The target is the ATP-dependent Clp protease adapter protein ClpS, from Aphanothecaceae.

Target sequence: MTTEVIEKRSTSSATVRKPAPRYRVLLHNDDFNSMEYVVQTLMQTVAGMTQPQAVDIMMEAHTNGTALVITCALEHAEFYCETLKNHGLTSSIEPDE

Starting nanobody, numbered sequentially along the chain: QVQLVESGGGLVQAGGSLRLSCAASGFTFEISAVWWYRQAPGKEREWVAAILGLVDSTWYADSVKGRFTISRDNAKNTVYLQMNSLKPEDTAVYYCNVEVLTSRRRSRHYWGQGTQVTVSA

A model of the two together, with the target as the first chain:
Amino acid sequence: MTTEVIEKRSTSSATVRKPAPRYRVLLHNDDFNSMEYVVQTLMQTVAGMTQPQAVDIMMEAHTNGTALVITCALEHAEFYCETLKNHGLTSSIEPDE
Amino acid sequence: QVQLVESGGGLVQAGGSLRLSCAASGFTFEISAVWWYRQAPGKEREWVAAILGLVDSTWYADSVKGRFTISRDNAKNTVYLQMNSLKPEDTAVYYCNVEVLTSRRRSRHYWGQGTQVTVSA
Repeated sequence: MTTEVIEKRSTSSATVRKPAPRYRVLLHNDDFNSMEYVVQTLMQTVAGMTQPQAVDIMMEAHTNGTALVITCALEHAEFYCETLKNHGLTSSIEPDE
Repeated sequence: QVQLVESGGGLVQAGGSLRLSCAASGFTFEISAVWWYRQAPGKEREWVAAILGLVDSTWYADSVKGRFTISRDNAKNTVYLQMNSLKPEDTAVYYCNVEVLTSRRRSRHYWGQGTQVTVSA
């Protein structure tokens, strides 16, 4: 058995596992939603997000214009982005590179 | 109606200390966040320190960490900026900015007129 044959079989049948494409969910600064509301919305929207994490994200968006909320699979990223927008926040997604 | 009065600025030699105050009056809403900004001649206004009422936590720009301390006295509606180990680069007009909630999720920001801090070599 040659290395080339084993790799081909592994690649074609047993080991083909596509990594899920990853997307970054971004929060953009706004000057009309209160900082407390932004923090609460992040915690309610993103599972497992703690208050310190949400505060850091909010502060980064406020001071730098944009902050990374989470990196995840496209379907979750679309859900998070739509949910944040439905709560009146400014959000977008982009591919993780 | 809403008034913010900064005070405590002045001339100080490098290595010295000053304490700035920002006294808020004329409103019935709770202050939810307070910021200190500064603007040096010929530069853009920059963020220096913040305190959020929600978490009672403080944040500082890298240029002032370990030298400046923000604090508040809710009974007096006053926020302080203790500035230690001052450098000539800290020379600027310092402004306070307060976030006041207008509803559950909306806010308004108010600015003071500023107080001059001058640090001589």

Every structure and outcome here is a computed prediction, untested by experiment.

## Position 53

What does G53S do in the binder's CDR2? Predicted binding is improved, and this variant becomes the working design. Neither glycine nor serine keeps a steady hold on the target, so contacts do not explain the gain. Serine may restrain a flexible loop.

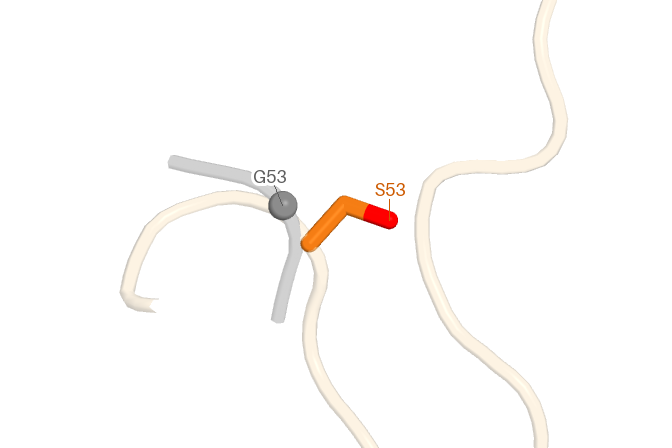
G53S, with no target residue near enough to draw; close-ups show old side chains in gray, new ones in orange and target residues in blue. Each close-up shows one of several predicted models, with close polar atoms joined by dashes; the text goes by what most predictions agree on, which may be fewer bonds.

## Position 54

How does L54H fare next door? The calculation strongly disfavors it. Leucine rests against target E36 and V39, whereas the histidine variant cannot be placed reliably. A polar ring probably suits this helical surface less well than a hydrocarbon does.

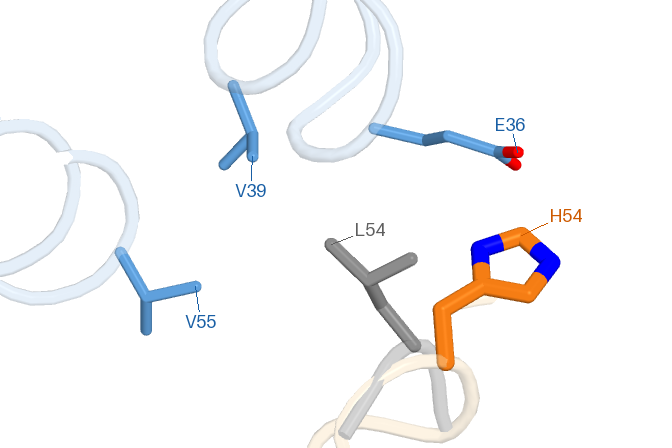
L54H laid onto the earlier pose, with target E36, V39 and V55.

## Positions 105 and 107

What happens in CDR3 with R105Q + S107D? Predicted binding is much weaker. Binder R105 hydrogen-bonds to target N33, S34 and the H87 backbone and lies against target Y37. Binder S107 pairs its backbone with target F32 and touches target S34. The variant has no dependable pose, and neither swap can be blamed alone.

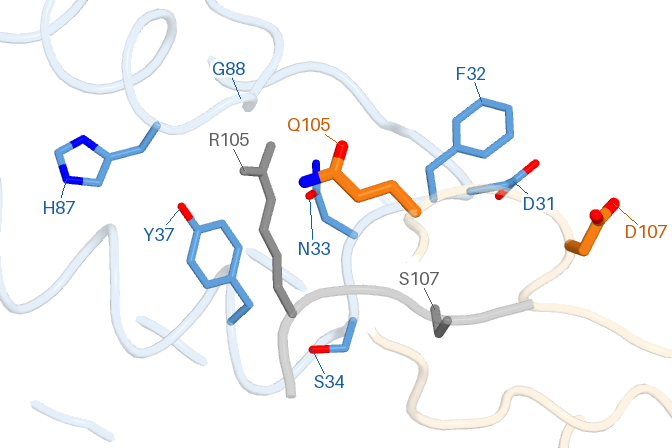
R105Q + S107D laid onto the earlier pose, with target F32, N33, S34, Y37 and H87.

## Leucine at 105

What about a single swap, R105L? It ranks lower. Leucine keeps the backbone pairing with target S34 and the contact with target Y37, but its side chain cannot hydrogen-bond to target N33 or H87. A purely hydrocarbon group may be a poor match for this partly polar site.

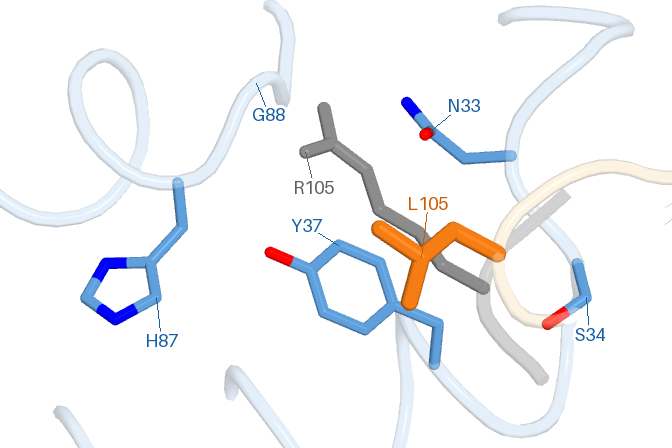
R105L near target N33, S34, Y37 and H87.

## Positions 52 and 105

Where does L52F + R105S land? It ranks far lower. Binder L52, in CDR2, touches target M59, and phenylalanine adds bulk there, while serine lacks arginine's reach along target Y37. Either could matter, but the model finds no trustworthy arrangement to inspect.

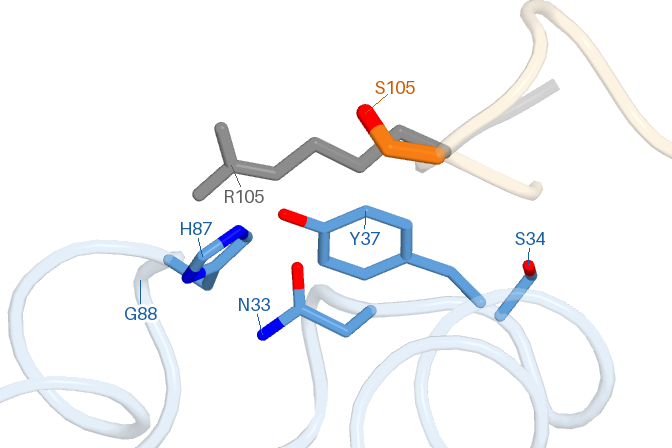
R105S near target N33, S34, Y37 and H87.

## Position 109

Does H109Y, later in CDR3, make a difference? Predicted binding is essentially unchanged. Histidine touches target D31, while tyrosine meets target M35 and H62 instead. That looks like an even trade, and the working design keeps H109.

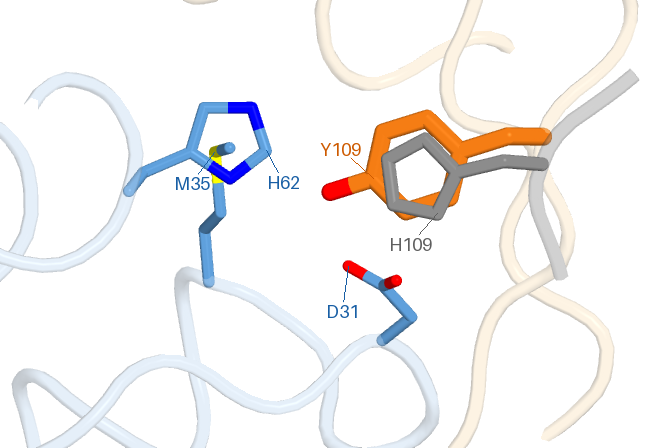
H109Y with target D31, M35 and H62.

## Positions 55 and 106

What follows from V55L + R106T? The pair is predicted to be harmful. The binder's V55 touches the target's own V55, and binder R106 only grazes target F32, N33 and S34. With the variant's placement uncertain, the contacts cannot tell us whether the longer leucine or the shorter threonine is responsible.

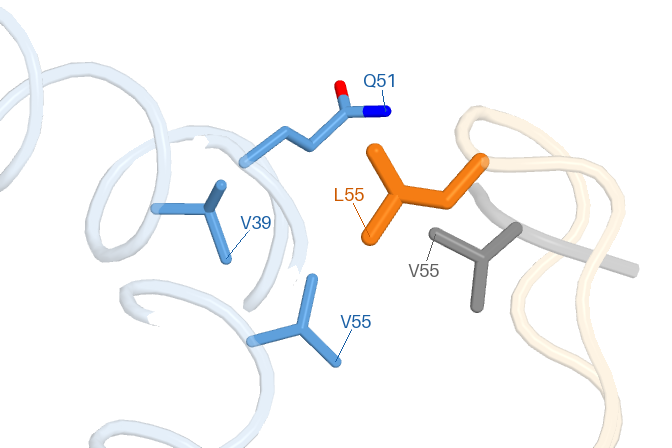
Binder V55L with target V39, Q51 and V55.

## Tryptophan at 105

How is a large ring received in R105W? It is predicted to be harmless, though it is not carried forward. Tryptophan retains the backbone bonds to target S34 and lies against target Y37 and Q40. Its broad surface may make up for the lost hydrogen bonds to target N33 and H87.

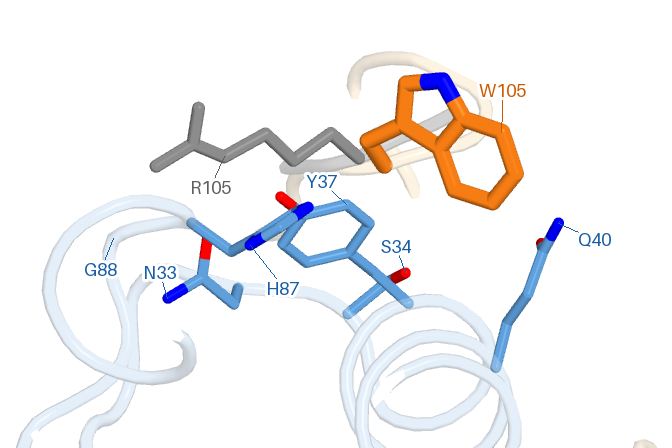
R105W with target N33, S34, Y37, Q40 and H87.

## Lysine at 105

And R105K, which keeps the charge? Predicted binding is about the same, so arginine stays. Lysine holds target S34 and Y37 just as leucine does, and gives up the same hydrogen bonds. Those losses alone therefore cannot explain leucine's lower rank.

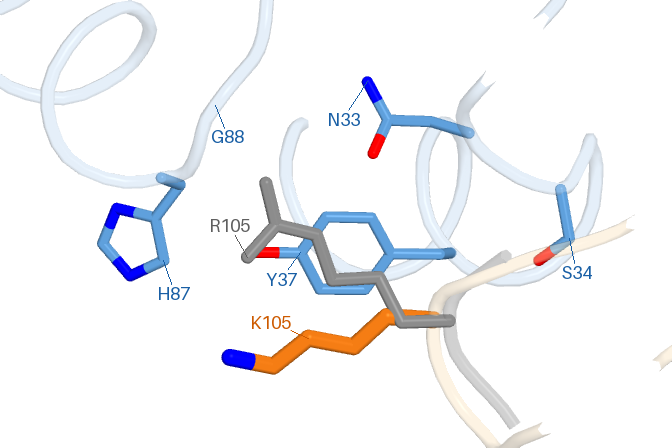
R105K with target N33, S34, Y37 and H87.

## Positions 104 and 107

What would you expect from R104Y + S107P? Predicted binding is sharply reduced, and no reliable pose emerges. Both original residues hydrogen-bond through their backbones, R104 to target S34 and S107 to target F32. Proline lacks an amide hydrogen and restricts the chain, so it may disrupt that pairing, although its effect is not separated from tyrosine's.

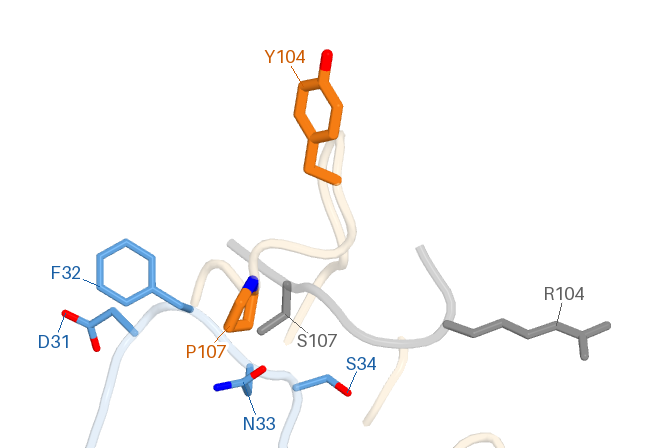
R104Y + S107P with target D31, F32, N33 and S34.

## Position 59

What does W59R bring to CDR2? The variant ranks about level, and W59 remains. Arginine preserves tryptophan's contacts with target V55 and M59 and adds a salt bridge to target D56. Binder W47 also gains contact with target M59, and binder E99 with target S34. These additions may merely offset the loss of the broad ring.

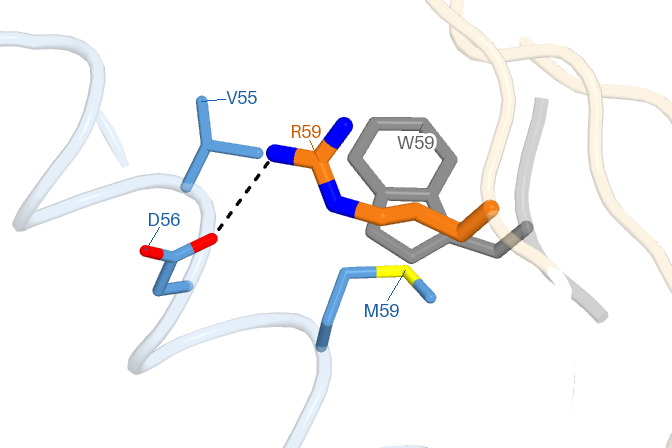
W59R with target V55, D56 and M59.

## Position 52

How does L52F behave by itself? The calculation disfavors it. Leucine sits against target M59, and with phenylalanine the complex is no longer placed with confidence, perhaps because the rigid ring crowds that spot. The drop is smaller than with L52F + R105S, suggesting that serine adds a cost there.

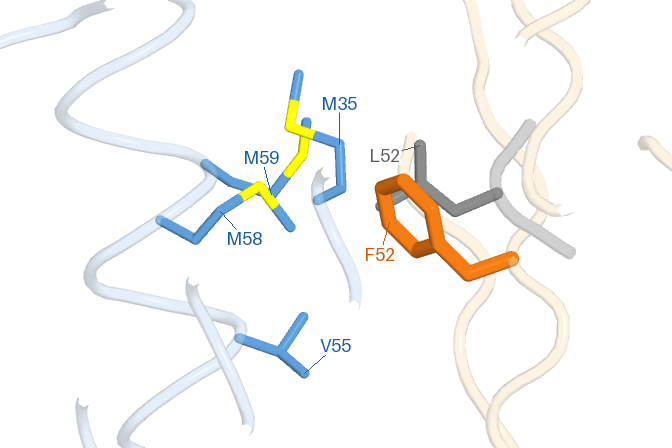
L52F with target M35, V55, M58 and M59.

## Position 104

Does R104K shift anything? Predicted binding is practically unchanged, and R104 is retained. Both residues bond to target S34 through the binder's backbone, which plausibly leaves some freedom in the side chain.

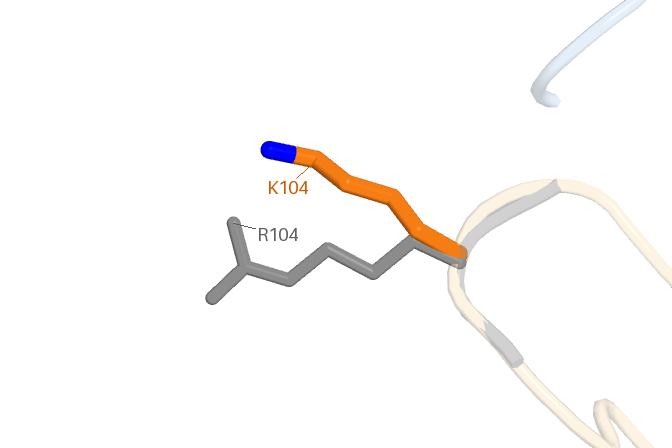
R104K, with no target residue close enough to show.

## Position 107

What if S107A removes a hydroxyl? The swap is predicted to be harmless, and the working design stays as it is. Alanine reproduces serine's backbone pairing with target F32 and its contact with target S34, so the hydroxyl appears dispensable.

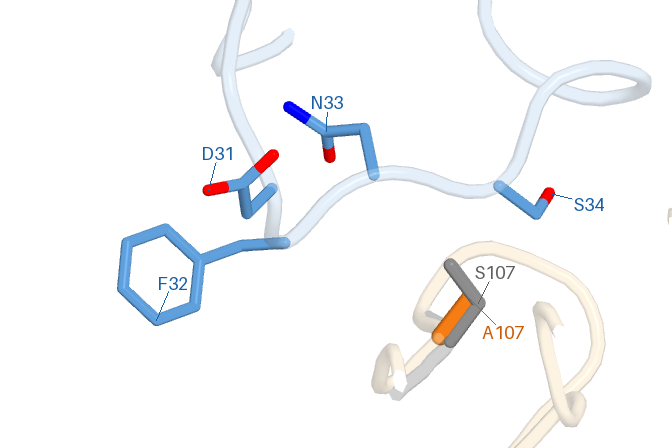
S107A with target D31, F32, N33 and S34.

## Positions 54 and 101

How does L54I + L101K compare? It ranks about the same and is set aside. Isoleucine covers target E36 and V39 as leucine does. In CDR3, L101 only brushes target S34, whereas lysine rests on it and forms a salt bridge with target E36. Meanwhile binder W35 loses target T63, and binder E99 loses its bond to the target M35 backbone, so gains and losses may cancel.

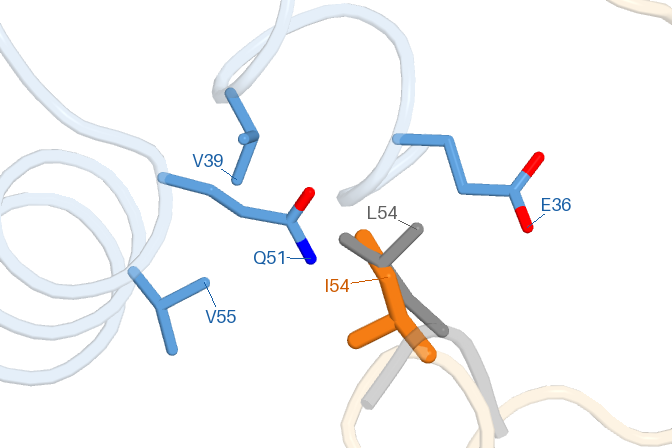
L54I with target E36, V39, Q51 and V55.

## Positions 105 and 106

What comes of R105Q + R106Y? Predicted binding is stronger, and both swaps join G53S in the working design. Glutamine keeps arginine's contacts with target N33, S34 and Y37, giving up the bond to target H87. Tyrosine settles against target F32, which R106 only skims, and binder E99 gains contact with target S34. The meeting of aromatic rings is a plausible cause, though neither swap is tested alone.

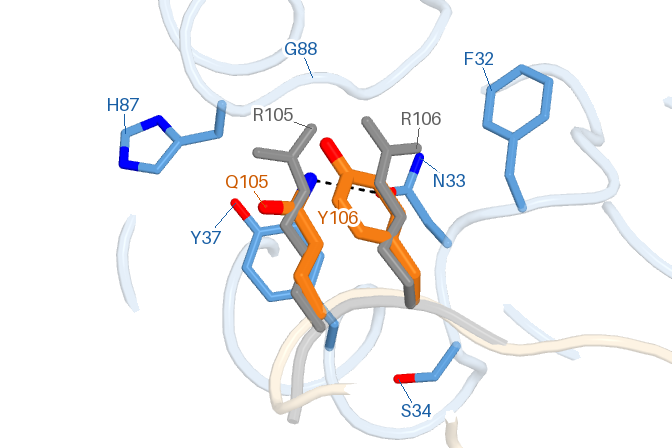
R105Q + R106Y with target F32, N33, S34, Y37 and H87.

## Positions 105 and 106 again

Where does Q105R + Y106H take that design? Predicted binding is far weaker, so Q105 and Y106 stay. Arginine matches glutamine's contacts with target N33, S34 and Y37, and histidine still touches target F32, leaving the drop unexplained by contacts. Histidine's smaller, more polar ring may be a poorer partner, but both positions change together.

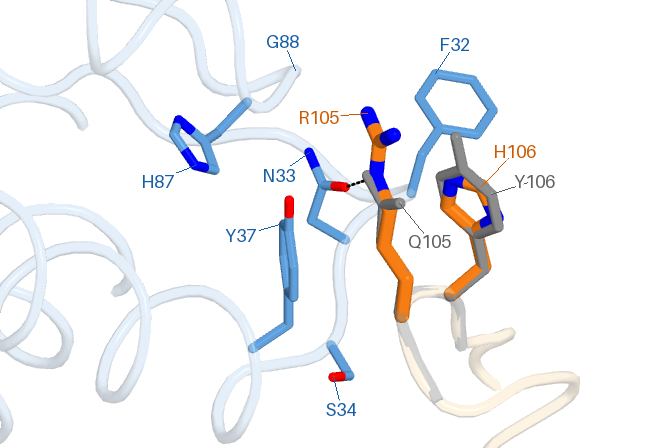
Q105R + Y106H with target F32, N33, S34 and Y37.

## Positions 35 and 104

What is the effect of W35F + R104H? Predicted binding is roughly unchanged, and neither swap is kept. In CDR1, tryptophan spans target M35, M59, H62 and T63, while phenylalanine reaches only M35 and H62. Binder R104 lightly touches target S34 and Y37, whereas histidine hydrogen-bonds to target Q40, possibly compensating for the smaller ring at 35.

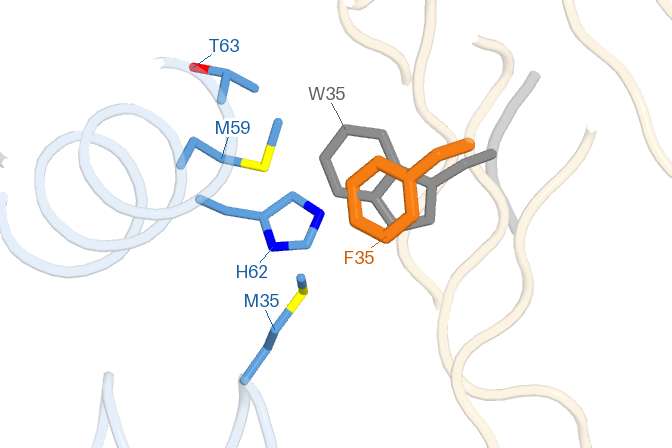
W35F with target M35, M59, H62 and T63.

## Phenylalanine at 54

How does L54F turn out? It is favored by the calculation and enters the working design. Phenylalanine keeps leucine's contacts with target E36 and V39 and also reaches target M35. Given histidine's poor showing here, the benefit probably comes from a larger nonpolar surface rather than from just any ring.

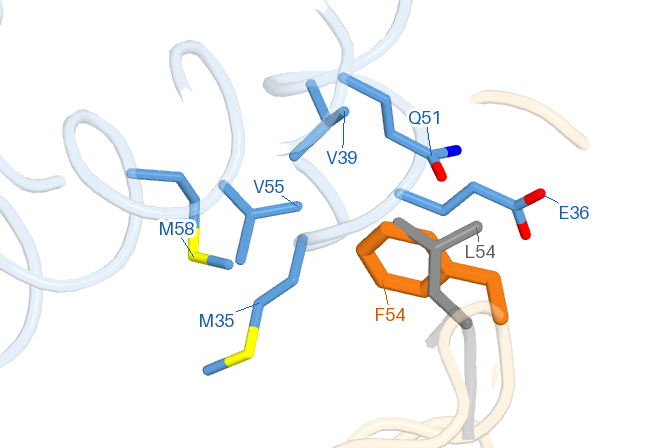
L54F with target M35, E36 and V39.

## What ClpS asks of a binder

The best design carries G53S + L54F + R105Q + R106Y. It ranks far higher than the start, and its interface is predicted with confidence.

Final sequence: QVQLVESGGGLVQAGGSLRLSCAASGFTFEISAVWWYRQAPGKEREWVAAILSFVDSTWYADSVKGRFTISRDNAKNTVYLQMNSLKPEDTAVYYCNVEVLTSRQYSRHYWGQGTQVTVSA

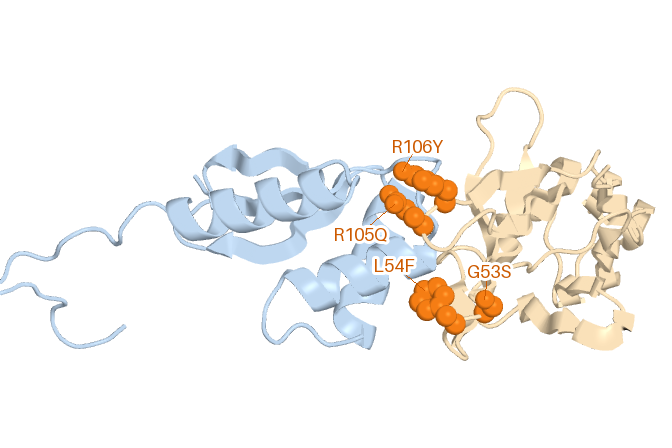
The final complex, with the target pale blue, the binder pale orange and the side chains that differ from the start as orange spheres.

Against the target's helices, the predictions favor broad nonpolar contact. Binder F54 covers target M35, E36 and V39, while binder W35, L52 and W59 gather around target M59. Phenylalanine is preferred at 54 and leucine at 52, with serine favored between them. Position 59 also accepts the long side chain of arginine. Around this patch, binder Y37 hydrogen-bonds to target H62, binder W47 touches target T63, and binder E99 bonds to the target M35 backbone, though no swap tests these residues.

Along the target loop from F32 to S34, the predictions favor a CDR3 that pairs backbone to backbone through positions 105 and 107. Glutamine at 105 with tyrosine at 106 is the best combination tried, and a small serine or alanine suits 107.

The calculations advise against histidine at 54, phenylalanine at 52 and leucine at 105. Aspartate or proline at 107, serine at 105, histidine or threonine at 106 and leucine at binder position 55 are suspect, but appear only in paired swaps. Variants that add a salt bridge bring no net predicted gain, so the better prospect is well-fitted aromatic contact with the backbone pairing left intact.